# Shaping an antibody against a Galbibacter lipocalin

The target is a lipocalin family protein from Galbibacter, possibly a single domain of it. The site spans several strands, their connecting loops and the hydrophobic N-terminal stretch.

Target sequence: MKRFLFFSLLTLFITFTSCSNDDDGYTPYNQRLIGQWFLTGVTQNGMLTAPDECTSQTYLNFVNLEDVITQSYGKDMNDVCNSTAAEAFKYAVSENLQLVLFDDEEAFNIFDIIDLTGNELTIEDSGNGIQLVFQK

Starting antibody Fv: VH: EVQLVQSGAEVKKPGESLRISCKGSGYSFTYRAMEWVRQMPGKGLEWMGDILPYNSGTTYSPSFQGHVTISADKSISTAYLQWSSLKASDTAMYYCARQRGAKSQALDYWGQGTLVTVSS VL: DIVMTQTPLSLPVTPGEPASISCKSSQSLLYELSGKNGLTWYLQKPGQSPQLLIYWASNRFSGVPDRFSGSGSGTDFTLKISRVEAEDVGVYYCQNGYTALITFGQGTKLEIK

Modelled complex:
């Protein structure tokens, strides 16, 4: 068992054939996403695991209707809390309820939105059975 | 095409201040972290720190914390590396490099380097 | 800090022969959920800036010839050149990108004999 729940918000690349950001406007989900959301759970094979104090600093910060900043945290083998670099992306929510993080060169991450309430967001990375639960 | 163009070589004396620059073009400067890397004469690469221009957030190598300042001006797509008081040991080549992003944390494009010579 | 250790530090090769460079990290660079490793390889040719060769341990950057390949996972990584060419001379660096604190190996100088 790894002591270290570094997750990467990195996934497979998808060529974005540009449904441009203006064709559909903003979805209701963009407005509901605004805010800083911290990781509170990881579900794998149906089993929910709460992150430790370090990993729970992992966040998605939807700064406005277009931009998101994210950073992952985890303990190393010496029990010292480390992070990845903070990274900025544009984001969109597709008609199929996929959260896409991208920039002008490529799409970086695609998540299925499993649930979104006023204070809880559950996303799943590419149907691999790993769900990430965030709270704001 | 992505390009990083650095300011020209500098010859300075110990105790002087200096700011060198790195202008990025051909990409969305605001969304990509810019890294600074030192290479002392005949030595390997040393990471100094970075900046995310979107929010001006910086991370410094412990070896350089307090010795240099990293900043950026989004309006002109330019990152800066600055010393308030140079030392002879600051004589080195300084590179800026763009972080490829969340996909790898790799440095995909590099500036041409700025040679800084600090001598009495 | 994650310490990156390269071997050998000097690597003379005859053109057309293979070359192999080892990089070892003091901690695992494996992202458990994605299965990717935060390990990158660069070449710095004489008098030039470093250039990206391999990211995520095994992915060739655009324009890098397929004679370059990267492998390994966790703490042990290898860069291989299947047939060394004269243009491959320079210093090779591995880089940890696992945390926000980037570290480089010491470099391996590849020379033509």
């Amino acid at each position: 068992m790894k002591r270290f729940l570094f997750f990467s918000l990195l996934t497979l690349f998808i060529t974005f054939t540009s449904c441009s950001n203006d064709d559909d406007g903003y979805t209701p989900y963009n407005q509901r996403l605004i805010g800083q959301w911290f990781l509170t759970g990881v579900t794998q094979n149906g089993m929910l695991t709460a992150p430790d104090e370090c990993t729970s600093q992992t966040y998605l910060n939807f700064v406005n209707l277009e931009d998101v900043i994210t950073q992952s945290y985890g303990k190393d083998m010496n029990d010292v809390c480390n992070s990845t670099a903070a990274e900025a992306f544009k984001y969109a929510v597709s008609e199929n309820l996929q959260l896409v993080l991208f920039d002008d060169e490529e799409a970086f991450n695609i998540f299925d939105i499993i649930d979104l309430t006023g204070n809880e967001l559950t996303i799943e990375d590419s149907g691999n059975g790993i769900q990430l639960v965030f709270q704001k | 095409e992505v390009q990083l163009v650095q300011s020209g070589a500098e010859v300075k004396k110990p105790g002087e201040s200096l700011r060198i620059s790195c202008k990025g073009s051909g990409y969305s400067f605001t969304y990509r972290a810019m890294e600074w890397v030192r290479q002392m004469p005949g030595k390997g690469l040393e990471w100094m720190g970075d900046i995310l221009p979107y929010n001006s957030g910086t991370t410094y190598s412990p070896s350089f914390q307090g010795h240099v300042t990293i900043s950026a001006d989004k309006s002109i797509s330019t990152a800066y590396l600055q010393w308030s008081s140079l030392k002879a040991s600051d004589t080195a080549m300084y590179y800026c490099a763009r972080q490829r992003g969340a996909k790898s944390q790799a440095l995909d494009y590099w500036g041409q380097g700025t040679l800084v010579t600090v001598s009495s | 800090d994650i310490v990156m250790t390269q071997t050998p530090l000097s690597l003379p090769v005859t053109p057309g022969e293979p070359a192999s460079i080892s990089c070892k990290s003091s901690q695992s660079l494996l992202y458990e959920l994605s299965g990717k490793n935060g390990l990158t390889w660069y070449l710095q040719k004489p008098g030039q800036s470093p250039q990206l060769l391999i990211y995520w341990a095994s992915n060739r950057f655009s324009g890098v010839p397929d004679r370059f390949s990267g492998s390994g996972s966790g703490t042990d990584f290898t860069l291989k050149i299947s047939r060394v060419e004269a243009e491959d001379v320079g210093v090779y660096y591995c880089q940890n990108g696992y945390t926000a604190l980037i570290t480089f190996g010491q470099g391996t100088k590849l020379e033509i004999k």

Heavy-chain residues carry the prefix H:, light-chain residues L:, and target residues none. Numbering runs sequentially along each chain. All structures and outcomes here are computed predictions, plausible but never checked by measurement.

## CDR-L1 and the heavy chain near E87 and D103

Would E to D at position L:32 hurt the binder's grip on the target?

Prediction: No, it would improve it. L:E32 only grazes F4, while L:D32 grazes both R3 and F4. The shorter acid may sit more comfortably near the positive R3, though such faint contacts explain little. This mutant becomes the best design so far.

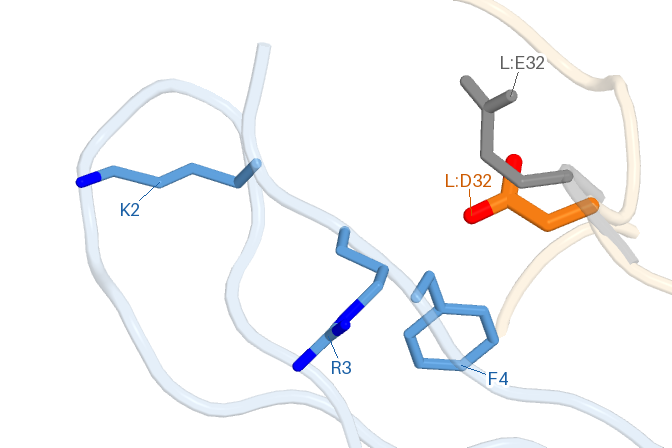
E to D at position L:32 near K2, R3 and F4, with the old side chain gray, the new one orange and target residues blue. Throughout, dashed lines are the polar contacts of just the one model drawn; some don't hold up in repeat predictions, and the text doesn't count them.

Will G to D at position H:101 let the binder engage more strongly?

Prediction: No, less strongly. H:G101 brushes E87 in CDR-H3, and the aspartate brushes E87 and F108. H:K103 loses its backbone hydrogen bond to E87, and H:A102 trades F108 for A85 and E87. Placing one acid beside another probably unsettles the loop. The edit is dropped.

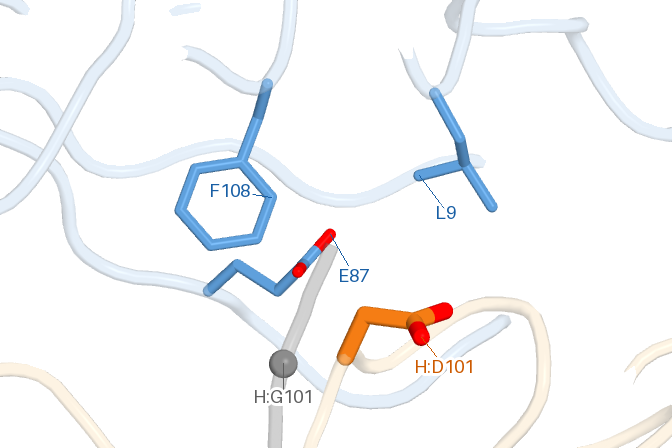
G to D at position H:101, with L9, E87 and F108.

Should we prioritize R to H at position H:32 together with S to Y at position L:34?

Prediction: No, binding falls sharply. In CDR-H1, H:R32 forms salt bridges with D103 and E105, whereas the shorter, mostly neutral histidine holds nothing steadily. The pose shifts, L:34 moves from S8 to T11 and F108, and H:R98 and H:R100 lose their salt bridges to E105 and E106. Lost charge pairing is the likely cause, though the edits are not separated. Neither is kept.

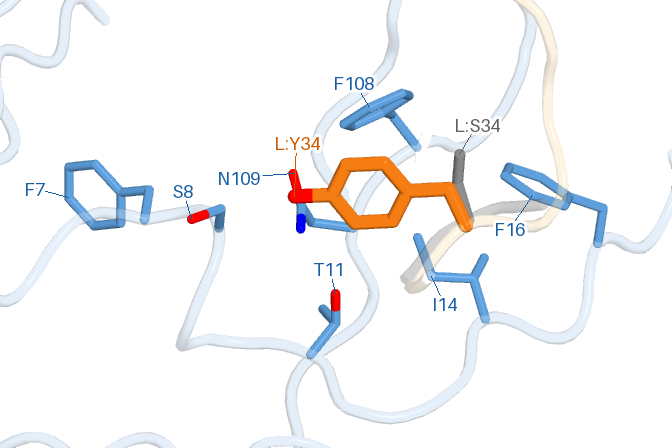
S to Y at position L:34, with S8, T11 and F108, the old binder laid onto the new pose.

## CDR-H2 and its neighbours

Would N to L at position H:55, with A to L at position H:102, be a gain or a loss?

Prediction: A loss. H:55 rests against I69 either way. H:102 still meets F108 but loses its backbone hydrogen bond to E87, perhaps because the larger side chain displaces the loop. The extra hydrophobic bulk finds no new partner, and both edits are dropped.

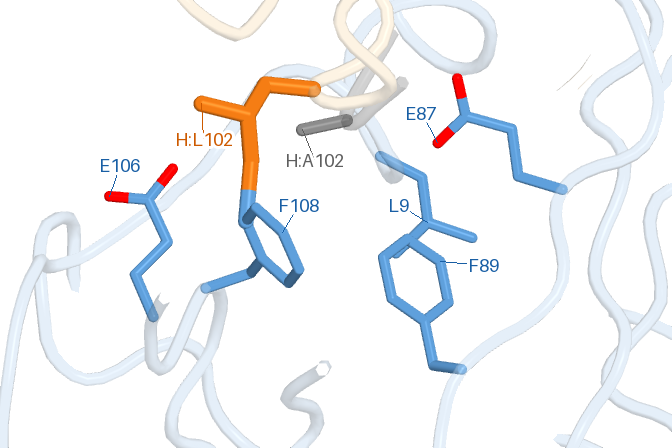
A to L at position H:102, with L9, E87, F89 and F108.

Where does S to A at position H:28, with L to Y at position H:52, land relative to the best design so far?

Prediction: Far below it. H:S28 hydrogen-bonds to D104, and H:L52 lies against A86, E87 and A88. The mutant has no reliable pose, so its contacts cannot be read. Tyrosine may be too large for that spot, but the lost serine hydroxyl could also contribute. We keep neither.

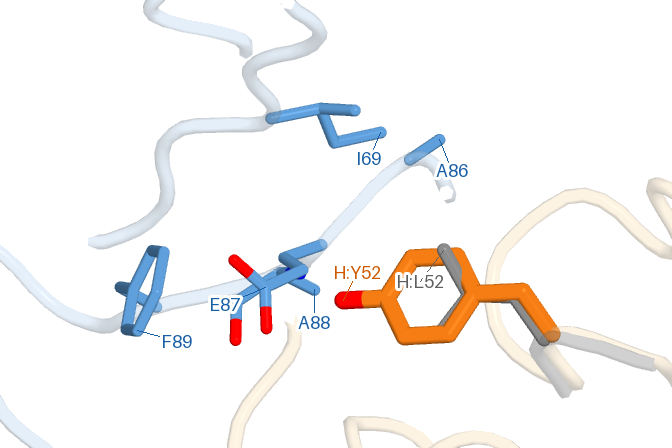
L to Y at position H:52, with A86, E87 and A88, the mutant laid onto the earlier design's pose.

Would L to V at position H:52 alone hurt the grip?

Prediction: Yes, it would weaken binding greatly, again leaving no dependable pose. Valine is hydrophobic too, but shorter and branched closer to the backbone. The surface from A86 to A88 seems to need leucine's particular reach and shape, so leucine stays.

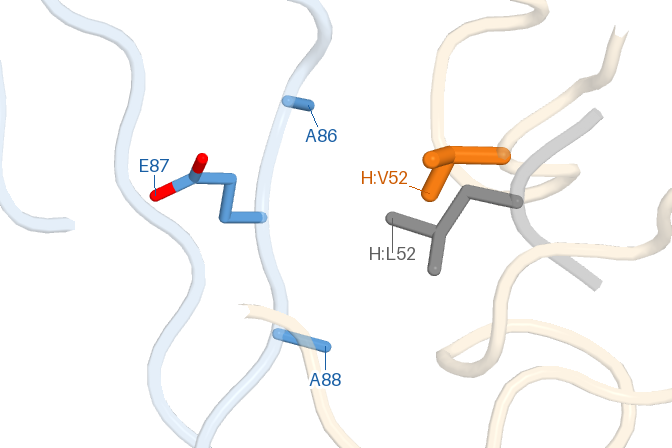
L to V at position H:52, with A86, E87 and A88.

Will S to H at position H:28, with S to N at position L:34, strengthen engagement?

Prediction: No, it stays about the same. Histidine preserves the hydrogen bond to D104 and also leans against it. At L:34, serine's packing on S8 gives way to glancing contact with S8 and L10, while H:K103 gains a hydrogen bond to T84. These small changes may offset one another, and neither edit is adopted.

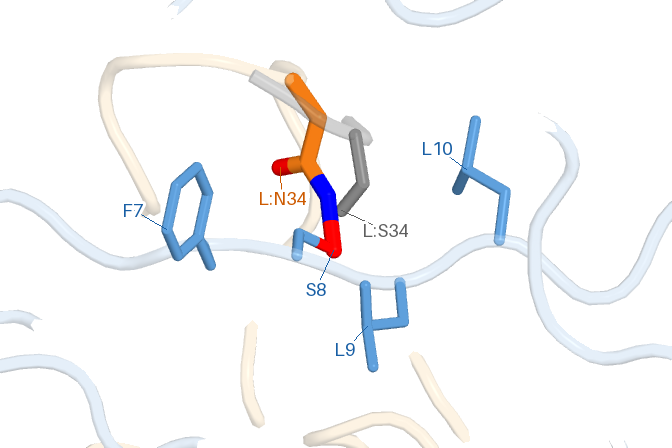
S to N at position L:34, with S8, L9 and L10.

Should we prioritize Y to A at position H:31 with G to H at position H:101?

Prediction: No, binding drops steeply, and the complex has no trustworthy pose. H:Y31 hydrogen-bonds to D67 and covers D67, A88, F89 and K90, which alanine is too small to do. That loss is a plausible cause, though histidine replacing the tiny H:G101 beside E87 may also matter. Both are discarded.

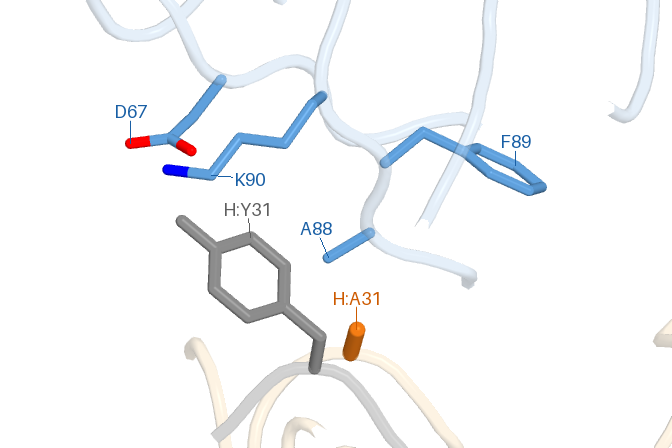
Y to A at position H:31, with D67, A88, F89 and K90.

Is Y to H at position H:54, with A to R at position H:102, a gain or a loss?

Prediction: A large loss, with no settled pose. H:Y54 spreads over V63, D67, I69 and A88 and hydrogen-bonds to D67, while H:A102 fits against F108 and bonds to E87 through the backbone. Histidine may cover too little, arginine may crowd the loop, or both. Neither is carried forward.

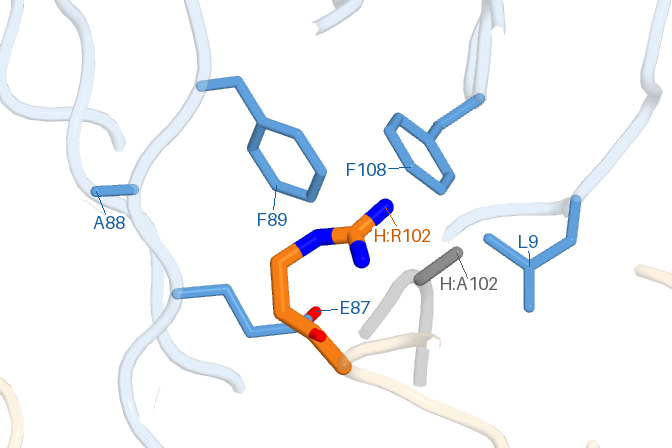
A to R at position H:102, with E87, F89 and F108, the mutant laid onto the earlier design's pose.

## The light chain and the N-terminal stretch

Where does S to Y at position L:34, with Y to I at position L:98, land?

Prediction: Above the best design so far. Serine only rests on S8, whereas L:Y34 packs against S8 and N128 and hydrogen-bonds to S8, D125 and N128. In CDR-L3, L:I98 reaches F6 as well as the F4 that tyrosine touched, a natural hydrophobic match. L:T99 also gains F4, and L:S28 and L:T75 meet M1. Both edits are carried forward. Since L:Y34 is accommodated here, suspicion for the earlier loss falls more heavily on H:H32.

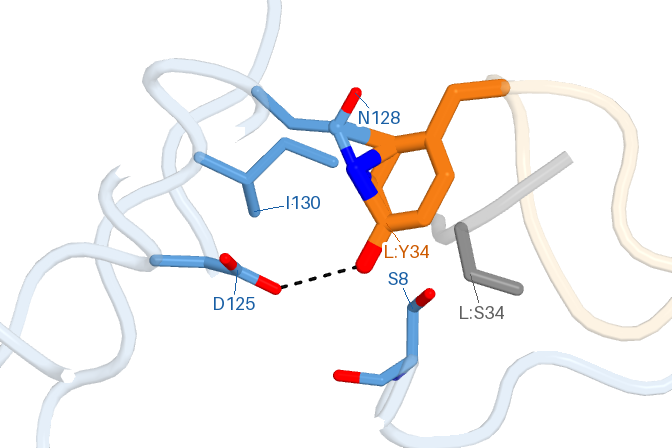
S to Y at position L:34, with S8, D125, N128 and I130, the old binder laid onto the new pose.

Would Y to A at position L:31, with L to M at position L:33, hurt the grip?

Prediction: No, binding should hold steady. Alanine still touches F6, and methionine settles against I130 where leucine only skimmed Q44. The M1 contacts and the L:Y34 bond to D125 disappear without evident net cost. The ring at L:31 looks dispensable in this pairing, but the mutant is not adopted.

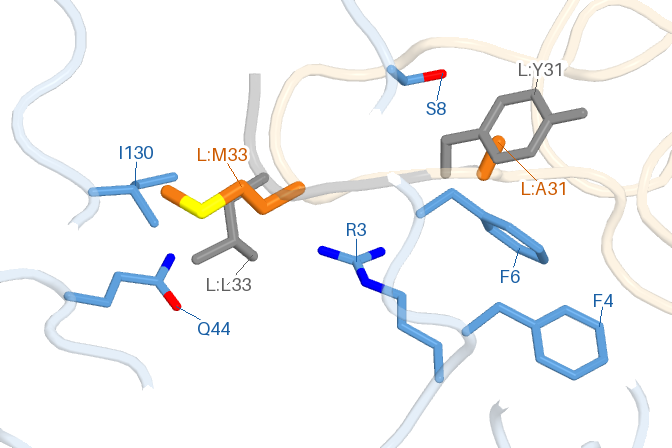
Y to A at position L:31 and L to M at position L:33, with F6, Q44 and I130.

Will S to A at position H:28, with D to A at position L:32, tighten engagement?

Prediction: No, it loosens it. H:A28 still bonds to D104 through the backbone but has no hydroxyl, and L:A32 gives up the aspartate's light contact with R3, F4 and F6. The pose shifts: H:R32 gains a salt bridge to D104, but H:D108 approaches the like-charged E105, and L:Y34 loses its bonds to D125 and N128. Either edit could be responsible, and both are dropped.

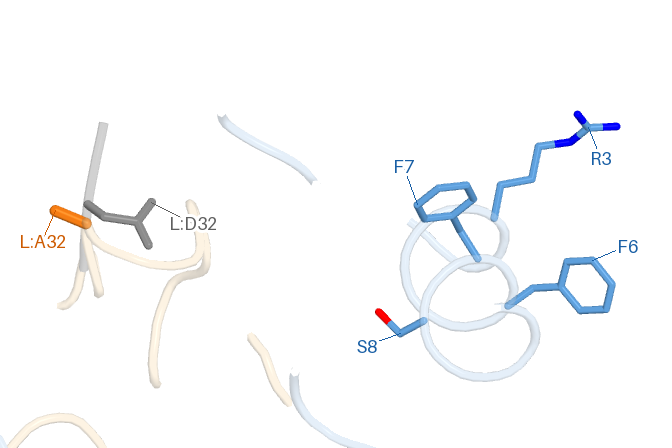
D to A at position L:32, with R3, F6, F7 and S8.

Should we prioritize Y to S at position L:34, restoring the original residue?

Prediction: There is no particular reason to, as binding is essentially unchanged. Serine barely reaches S8, and the hydrogen bonds to S8, D125 and N128 vanish. Such bonds may be worth little more than the bonds to water they replace. L:Y34 stays, but it is evidently not required for the earlier gain.

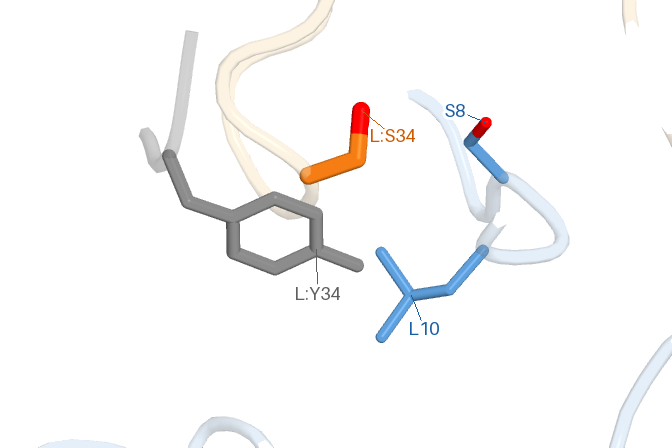
Y to S at position L:34, with S8 and L10, the old binder laid onto the new pose.

## CDR-H3 and the flanking loops

Would G to K at position H:101, with K to G at position H:103, be a gain or a loss?

Prediction: A gain. Where glycine barely met E87, H:K101 lies along E87, F89 and F108, hydrogen-bonds to the A88 backbone and forms a salt bridge with D103. Lysine suits this spot, with a hydrocarbon stem for the rings and a positive tip for the acid. H:103 surrenders its bonds to T84 and E87, including a salt bridge, while H:Q99 picks up a hydrogen bond to E87. The charge appears better placed, although glycine's flexibility may help too. Both edits join the best design so far.

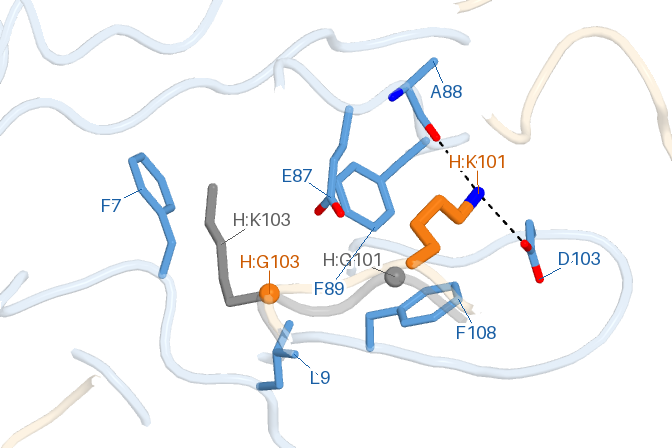
G to K at position H:101 and K to G at position H:103, with E87, A88, F89, D103 and F108.

Where does L to Y at position H:52, with L to N at position L:33, land?

Prediction: Far below the best design so far, without a credible pose. The edits replace H:L52 on A86, E87 and A88, and L:L33 on Q44 and I130. Polar asparagine may suit I130 poorly, but every mutant lacking H:L52 has fared this way, making that edit the stronger suspect. Neither is kept.

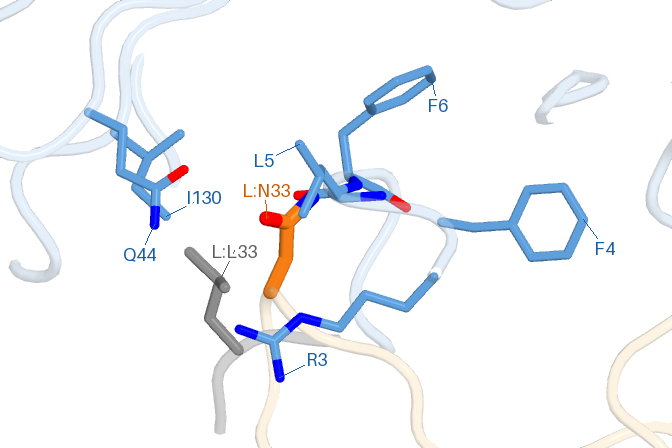
L to N at position L:33, with F4, Q44 and I130, the mutant laid onto the earlier design's pose.

Would I to Y at position L:98, another reversion, hurt the grip?

Prediction: No, binding should stay level. Isoleucine sits against F4, whereas tyrosine only brushes T84, and L:T99 loses F4 too. H:K101 gains packing against D103. L:I98 stays, yet each of the paired edits at L:34 and L:98 has now been undone without clear cost, so neither earns sole credit.

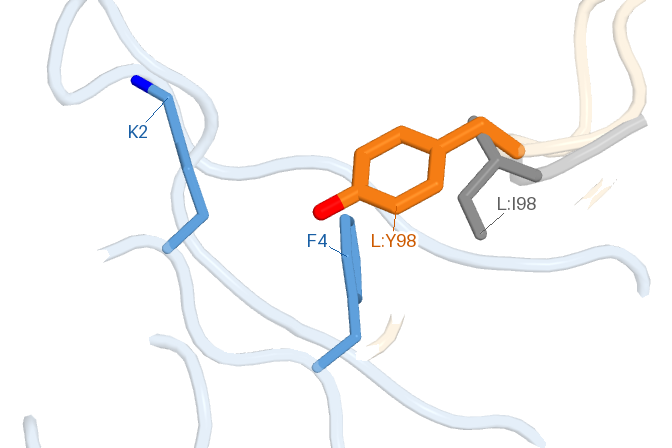
I to Y at position L:98, with K2 and F4.

Will L to K at position L:30 let the binder engage more strongly?

Prediction: No, about as strongly. Leucine rests against R3, while lysine finds no steady partner, perhaps avoiding the like charge. The H:Q99 bond to E87 and the L:T99 contact with F4 fade, and L:A100 gains T84. This edge seems forgiving, and leucine is retained.

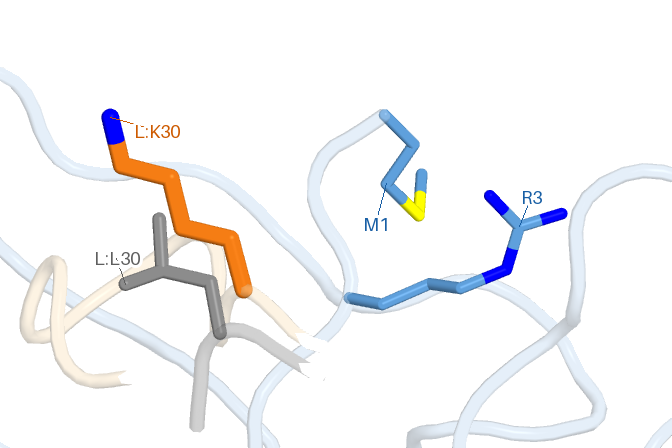
L to K at position L:30, with M1 and R3.

## What this target wants

The best design overall carries L:D32, L:Y34, L:I98, H:K101 and H:G103. It is predicted to bind far better than the start, with a confidently modelled interface.

Final design: VH: EVQLVQSGAEVKKPGESLRISCKGSGYSFTYRAMEWVRQMPGKGLEWMGDILPYNSGTTYSPSFQGHVTISADKSISTAYLQWSSLKASDTAMYYCARQRKAGSQALDYWGQGTLVTVSS VL: DIVMTQTPLSLPVTPGEPASISCKSSQSLLYDLYGKNGLTWYLQKPGQSPQLLIYWASNRFSGVPDRFSGSGSGTDFTLKISRVEAEDVGVYYCQNGITALITFGQGTKLEIK

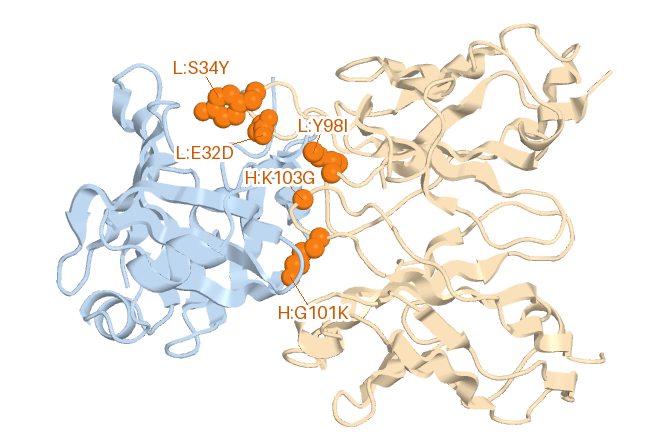
The final complex, with the target pale blue, the binder pale orange and side chains that differ from the start as orange spheres.

The predictions favor a heavy chain fitted closely to the stretch from A86 to K90. Leucine at H:52 has the most direct support. Tyrosines at H:31 and H:54, which combine broad packing with hydrogen bonds to D67, also look important, though each was changed only alongside another edit.

For the acidic patch from D103 to E106, the predictions favor long positive side chains: H:R32, H:R98 and H:K101, the last paired with H:G103. A hydrogen-bonding side chain at H:28 suits D104, and a small alanine at H:102 fits beside F108.

The light chain appears more tolerant, with aspartate preferred at L:32 and latitude at L:30, L:34 and L:98. The predictions argue against resizing H:52, placing an acid at H:101, enlarging H:102, or removing the heavy chain's contacting arginines and tyrosines.